The starting design is a 68-residue minibinder that rests two helices against a CheW-like domain-containing protein from Methylophaga.

Target sequence: MKSSANSPLDNDLYQLIVIEDQQYALPVHCITTVLALENVLRLPGTNSWLSGVVHVRNAIVPVVNMNKLIEVDVPPHQFNCPLLVLLHHPLDSQRLLGLSVTDVTILMYHSELAEMASSSSTHQCLINSVNDDSQKIHLLDIANLFEQLLQGQN

Starting binder sequence: SKEEIERLLEEKLKQILENDKKYNRLDKKFKKKGKITKKQEKELNKIVQRMFLLMFEHQKLQHKLDQQ

In silico complex, binder last:
Amino acid sequence: MKSSANSPLDNDLYQLIVIEDQQYALPVHCITTVLALENVLRLPGTNSWLSGVVHVRNAIVPVVNMNKLIEVDVPPHQFNCPLLVLLHHPLDSQRLLGLSVTDVTILMYHSELAEMASSSSTHQCLINSVNDDSQKIHLLDIANLFEQLLQGQN
Amino acid sequence: SKEEIERLLEEKLKQILENDKKYNRLDKKFKKKGKITKKQEKELNKIVQRMFLLMFEHQKLQHKLDQQ
């Protein structure tokens, strides 16, 4: 039992989530908590991928729809996102971001995802095959996500 | 001081709301004339960039207040 409690593999655990009809994987150590997505305050003029803000843990936290941010084509009005996955920056746990999420599914070790990525070409790209050739898992780089939001879409 | 941090939080929230209004105004103006240009898109992106900066700064101030 000693190898599983303190091994580097514990830090390589990924959470699979579903956002509408798309699958994503993100490192568990960047997840602060999972909550019901409630009381979203919409900002006037909010762009399509910034859904608004929520007040959580005394902070104002932006809520992002990843499908709209990376411009994945999703049929309108067929899905809801009842969950908030609250993330923190891997190097700054005080910096928070919310994802609107449809479902939280299984956990996978990075080694399992890496084997799939080797079959599909990359380890941390936003596009990978899952279980077979017809499924994609978008692997999220959380630090890069925060940086992209600060730098815009240039 | 606790009171100074609270004042800074209020200022930051006001800046967040003003920045959102600016985005909305410019987005509507640009899209009213048809397809937006790359220069106009970059202008909108800078406003979004500023929005996240302001929100993260607000979070930092709130955390500092919570440690008081």

Every structure described here, like every gain, loss or lack of change, is a computed estimate rather than a measurement.

On binder helix 1, Asp20, Tyr23 and Asn24 meet the target loop running from Leu43 to Asn47. Helix 2 supplies the rest of the interface. Its Phe52, Met55 and Phe56 cover a largely hydrophobic target surface that includes Trp49, Pro62, Phe146 and Leu150, while its Gln59 and His63 form hydrogen bonds farther along.

## Trial 1: Histidine 58 to arginine

Binder His58, which lies against Ile60 on a target strand, becomes arginine. The edit is predicted to weaken binding, and the starting design remains the parent. Arginine still meets Ile60. Elsewhere, binder Tyr23 gains contacts with target Gly45 and Thr46, while binder Asn24 loses target Pro44. These shifts do not clearly explain the loss.

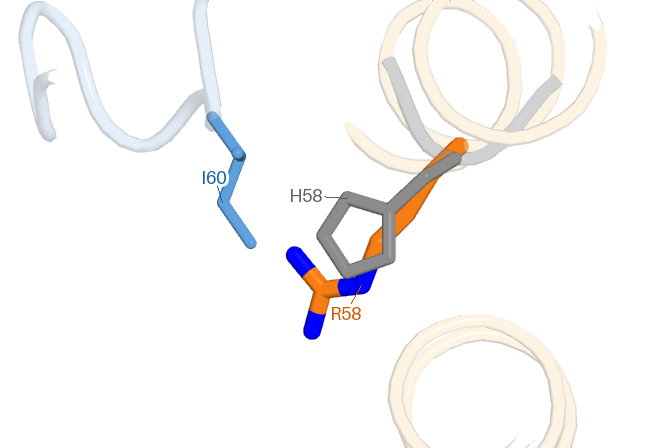
Histidine 58 to arginine beside target Ile60, with the old side chain gray, the new one orange and the target blue. Only one of the repeated predictions is pictured each time, with dashes for its possible hydrogen bonds; some don't hold up in repeat predictions, and the text doesn't count them.

## Trial 2: Glutamine 49 to serine

Serine replaces binder Gln49, a helix 2 residue touching target Leu150 and Gln151. Predicted binding is improved, and this variant becomes the parent. Ser49 stays against Leu150 and hydrogen-bonds to the backbone of target Leu149 and Gly152. Its short side chain probably places the hydroxyl well for the end of this target helix.

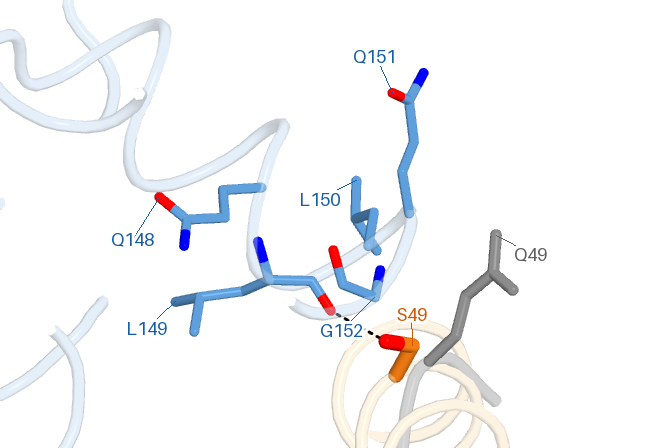
Glutamine 49 to serine, with target residues Gln148 through Gly152.

## Trial 3: Glutamine 59 to phenylalanine

Binder Gln59 touches target Leu96 and hydrogen-bonds to the backbone of target Ile60 and Leu96. Changing it to phenylalanine gives a large predicted loss and is not carried forward. The variant cannot be placed reliably on the target. A likely cause is that the bulky ring cannot reproduce the amide's hydrogen bonds.

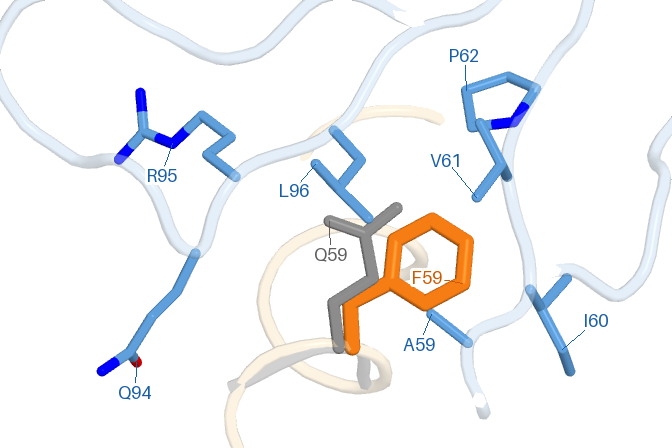
Glutamine 59 to phenylalanine, overlaid on the parent's pose near target Ile60, Arg95 and Leu96.

## Trial 4: Phenylalanine 52 to lysine

Lysine replaces binder Phe52, whose ring sits among target Trp49, Leu50, Pro62, Val64 and Leu149. The variant scores far below the parent and is dropped. Its binding geometry is uncertain, but burying a charge among these nonpolar residues would probably be costly.

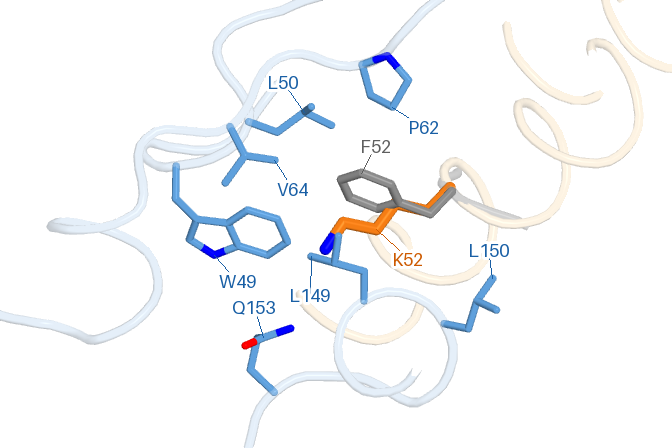
Phenylalanine 52 to lysine, overlaid on the parent's pose among target Trp49, Leu50, Pro62, Val64 and Leu149.

## Trial 5: Phenylalanine 52 to tyrosine

This edit adds a hydroxyl to binder Phe52, in the same hydrophobic pocket. Predicted binding is sharply reduced, so phenylalanine stays. Tyrosine touches the same target residues, although binder Asp20 loses target Pro44 and binder Phe56 loses target Arg95. The hydroxyl gains no hydrogen bond to the target, which suggests that the pocket tolerates even an uncharged polar group poorly.

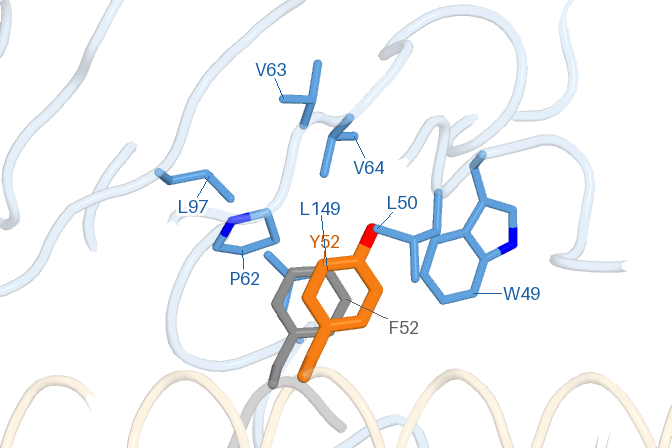
Phenylalanine 52 to tyrosine, with target Trp49, Leu50, Pro62, Val64 and Leu149.

## Trial 6: Serine 49 to arginine

Binder Ser49, which touches target Leu150 and bonds to the backbone of target Leu149 and Gly152, becomes arginine. The variant is expected to be a weaker binder and is set aside. Arginine lies against target Leu149, Gly152 and Gln153, and binder Val48 gains target Leu50. The added contact apparently does not repay the loss of serine's hydrogen bonds.

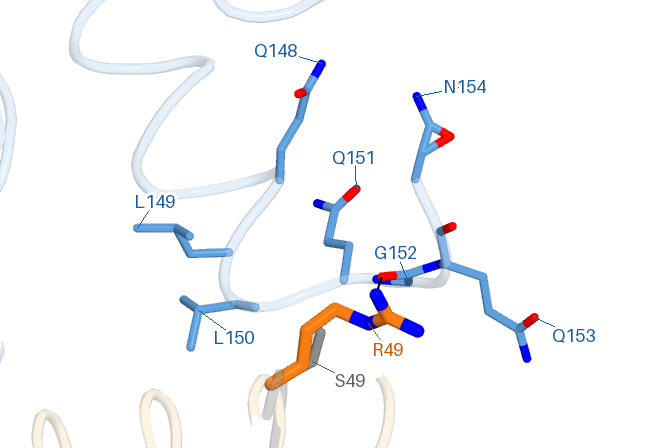
Serine 49 to arginine, with target residues Gln148 through Asn154.

## Trial 7: Serine 49 to aspartate

Aspartate replaces binder Ser49 at its hydrogen-bonding site beside target Leu149 and Gly152. The predicted loss is large, and the parent is retained. No dependable bound arrangement emerges. Aspartate normally cannot donate a side-chain hydrogen bond, and its charge may be repelled by backbone carbonyls at the end of the target helix.

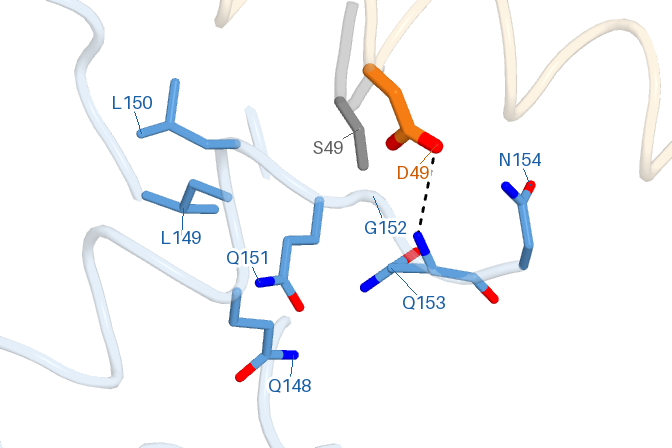
Serine 49 to aspartate, with target residues Gln148 through Asn154.

## Trial 8: Serine 49 to threonine

Changing binder Ser49 to threonine adds a methyl group beside the hydroxyl that bonds to the target backbone. The variant scores below the parent and is not kept. Thr49 touches target Leu150 and Gly152 but lacks serine's hydrogen bonds. Branching may prevent the hydroxyl from adopting the same orientation.

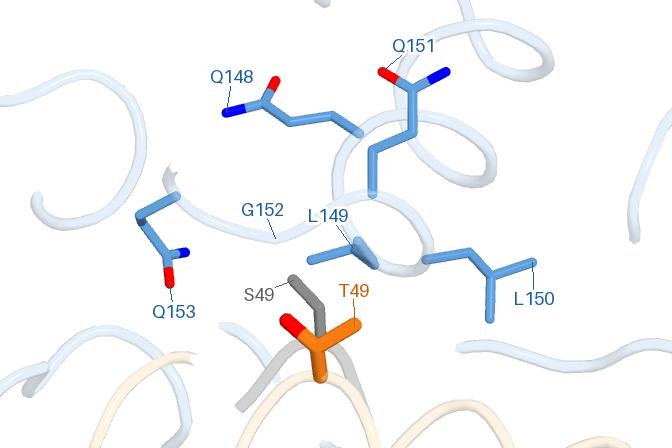
Serine 49 to threonine, with target residues Gln148 through Gln153.

## Trial 9: Leucine 53 to lysine

Binder Leu53, on helix 2 against target Leu150, becomes lysine. Predicted binding is essentially unchanged, and the parent keeps leucine. Lysine only grazes Leu150, so close packing at this position seems to contribute little.

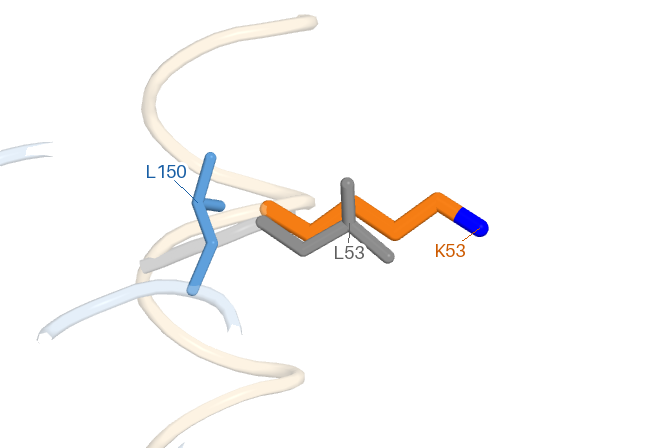
Leucine 53 to lysine beside target Leu150.

## Trial 10: Asparagine 24 to glutamate

On helix 1, glutamate replaces binder Asn24, which touches target Pro44. The edit is predicted to strengthen binding and joins Ser49 in the new parent. Glu24 reaches both target Pro44 and Gly45, while binder Asp20 loses its contact with Pro44. The longer side chain may fit the loop better; no salt bridge to the target appears that would explain the gain.

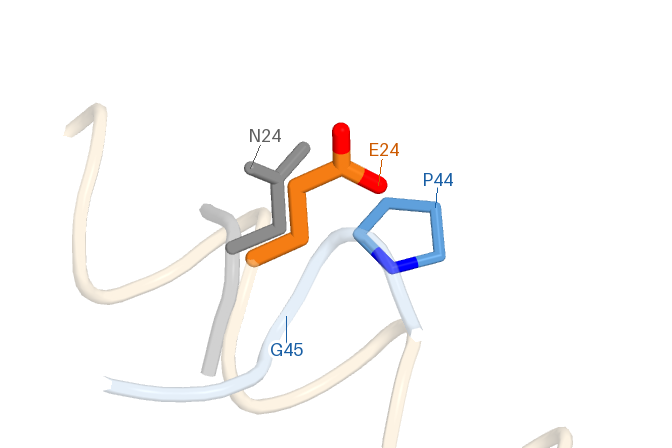
Asparagine 24 to glutamate, with target Pro44 and Gly45.

## Trial 11: Phenylalanine 56 to tyrosine

Binder Phe56 rests against target Arg95, Phe146 and Leu150. With tyrosine there, the design is expected to be a much weaker binder, and the edit is dropped. Tyr56 keeps Arg95 and hydrogen-bonds to target Asp92 but leaves Phe146 and Leu150. Binder Leu53 also loses Leu150, and binder Asp66 loses a hydrogen bond to target Asn58. The new polar bond is probably a poor trade for hydrophobic packing.

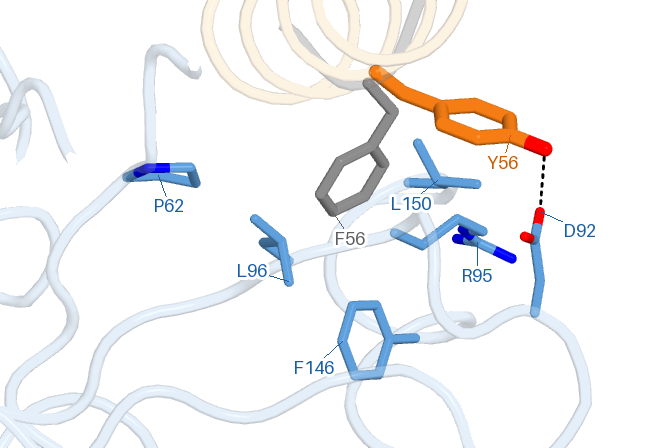
Phenylalanine 56 to tyrosine, with target Asp92, Arg95, Phe146 and Leu150.

## Trial 12: Methionine 51 to phenylalanine

Phenylalanine replaces binder Met51, a helix 2 residue that touches target Leu43 in the parent. The variant scores about level with the parent and is not adopted. The ring keeps Leu43 and adds target Leu50, while binder Met55 exchanges target Pro62 for Ile60 and Val61. The packing seems to be redistributed without net benefit.

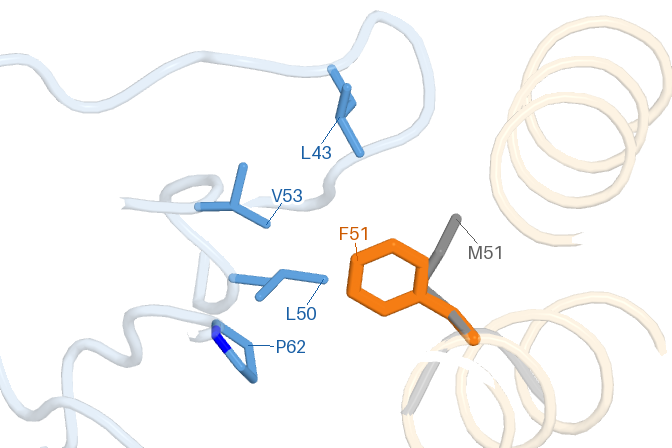
Methionine 51 to phenylalanine, with target Leu43, Leu50, Val53 and Pro62.

## Trial 13: Serine 49 to tyrosine

In the current parent, binder Ser49 bonds to the backbone of target Leu149 and touches target Leu150. Changing it to tyrosine reduces predicted binding, so serine remains. The ring meets target Trp49, Leu149 and Gly152, and binder Val48 gains target Leu50, but the hydrogen bond disappears. As with arginine, extra bulk appears less useful than a well-placed hydroxyl.

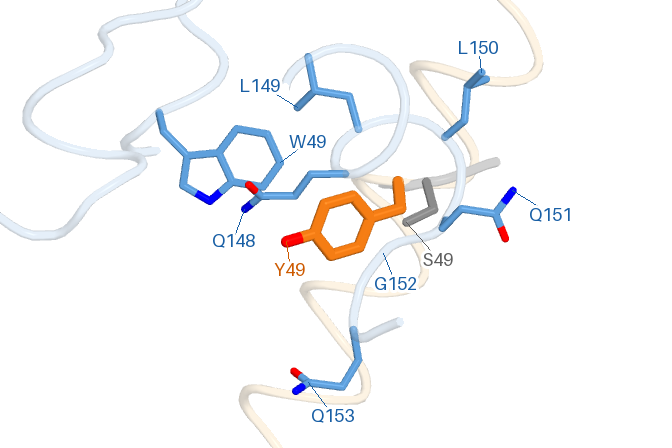
Serine 49 to tyrosine, with target Trp49 and Gln148 through Gln153.

## Trial 14: Tyrosine 23 to valine

Binder Tyr23, which lies along target Gly45, Thr46 and Asn47, becomes valine. A large predicted loss follows, and the parent stands. Valine reaches only Gly45, and the distant bond between binder Asp66 and target Asn58 is lost. The short, branched side chain probably cannot cover the loop as the ring does.

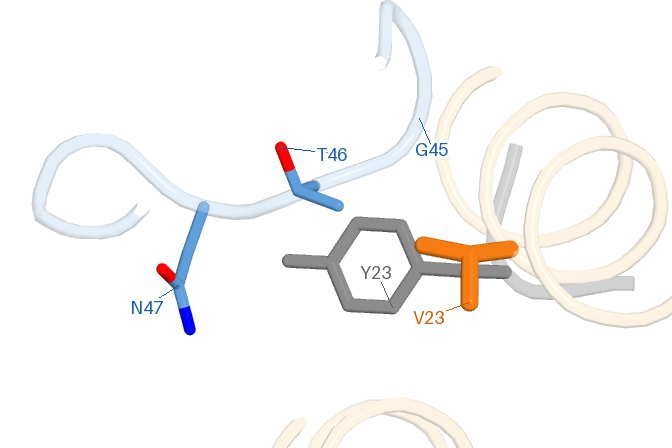
Tyrosine 23 to valine, with target Gly45, Thr46 and Asn47.

## Trial 15: Methionine 55 to glutamine

Glutamine replaces binder Met55, which contacts target Val53 and Pro62. The edit is predicted to weaken binding greatly and is discarded. The modelled complex is too uncertain to assign new contacts. Because the side chains are similar in length, the likely problem is a polar amide facing a nonpolar patch.

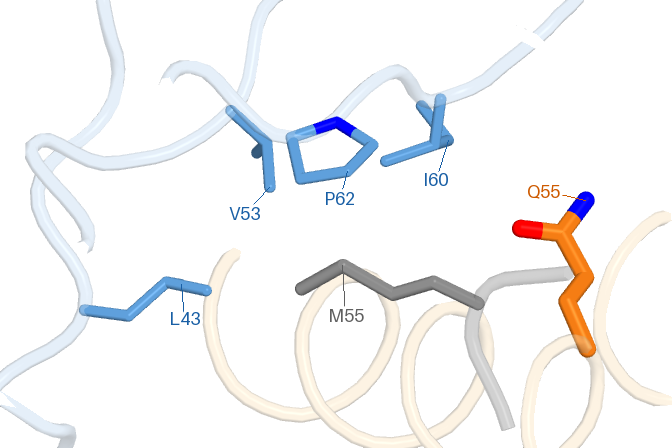
Methionine 55 to glutamine, with target Leu43, Val53, Ile60 and Pro62.

## Trial 16: Phenylalanine 56 to threonine

Binder Phe56, spanning target Arg95, Phe146 and Leu150, becomes threonine. This variant scores far below the parent, which is retained. Threonine touches only Arg95, and binder Asp66 again loses its bond to target Asn58. Both tyrosine and threonine give up Phe146 and Leu150, supporting the inference that these hydrophobic contacts matter.

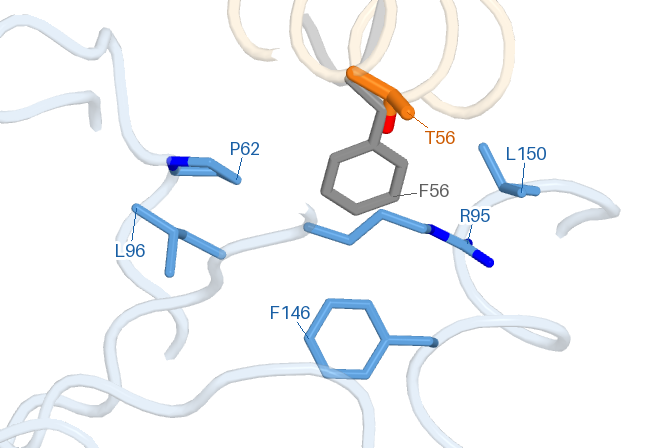
Phenylalanine 56 to threonine, with target Arg95, Phe146 and Leu150.

## Trial 17: Tyrosine 23 to aspartate

Aspartate replaces binder Tyr23 along the target stretch from Gly45 to Asn47. Predicted binding is reduced, and tyrosine stays. Asp23 touches Gly45 and hydrogen-bonds to the backbone of target Thr46 but does not reach Asn47. That bond may partly offset the missing ring, which would fit a milder loss than with valine.

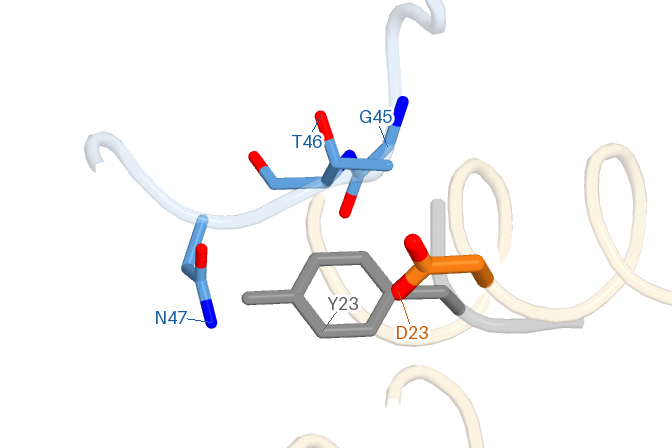
Tyrosine 23 to aspartate, with target Gly45, Thr46 and Asn47.

## Trial 18: Aspartate 20 to serine

Binder Asp20, which in the parent touches target Leu43 and bonds to the backbone of target Gly45, becomes serine. The result is a predicted gain, and the edit is kept. Ser20 preserves those interactions, touches target Pro44 and adds a backbone-to-backbone hydrogen bond with Gly45. Binder Leu17 and Lys21 also come against Pro44. The smaller, neutral residue probably lets helix 1 settle closer to the loop.

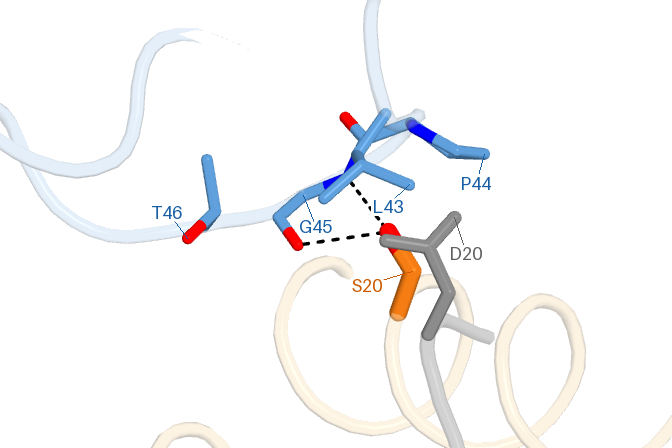
Aspartate 20 to serine, with target residues Leu43 through Thr46.

## The final design and the target's preferences

The best design carries glutamine 49 to serine, asparagine 24 to glutamate and aspartate 20 to serine. It is expected to be a much stronger binder than the starting design, and its interface is modelled with confidence.

Final binder sequence: SKEEIERLLEEKLKQILENSKKYERLDKKFKKKGKITKKQEKELNKIVSRMFLLMFEHQKLQHKLDQQ

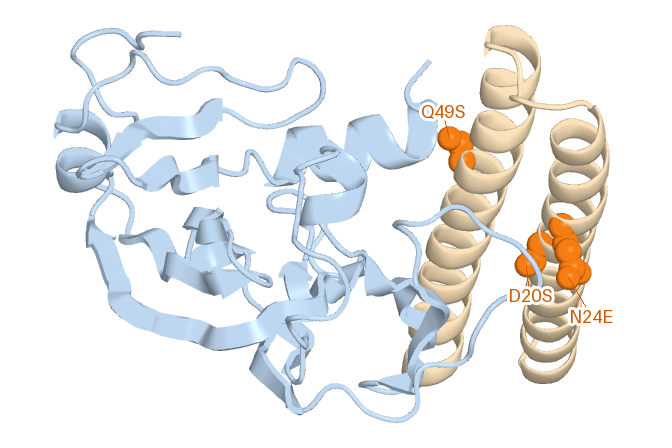
The final complex, with the target pale blue, the binder pale orange and the side chains that differ from the start as orange spheres.

The predictions favor a hydrophobic center on binder helix 2. This means phenylalanine at 52 for the target pocket around Trp49 and Val64, methionine at 55 against target Val53 and Pro62, and phenylalanine at 56 against target Phe146 and Leu150. Polar or charged replacements are best avoided here, even one as conservative as tyrosine for phenylalanine. Binder positions 51 and 53 appear more tolerant, though each is tested with only one substitution.

Around that center, the predictions favor hydrogen bonds to the target backbone. Binder Gln59 supplies an amide for target Ile60 and Leu96, where phenylalanine is strongly disfavored. Binder Ser49 supplies a small, unbranched donor at the end of the target helix, where bulk, branching and especially negative charge are disfavored.

On helix 1, the predictions favor a close fit to the target loop from Leu43 to Asn47: a small serine at binder position 20, glutamate over asparagine at 24, and a broad tyrosine ring at 23 rather than a shorter side chain.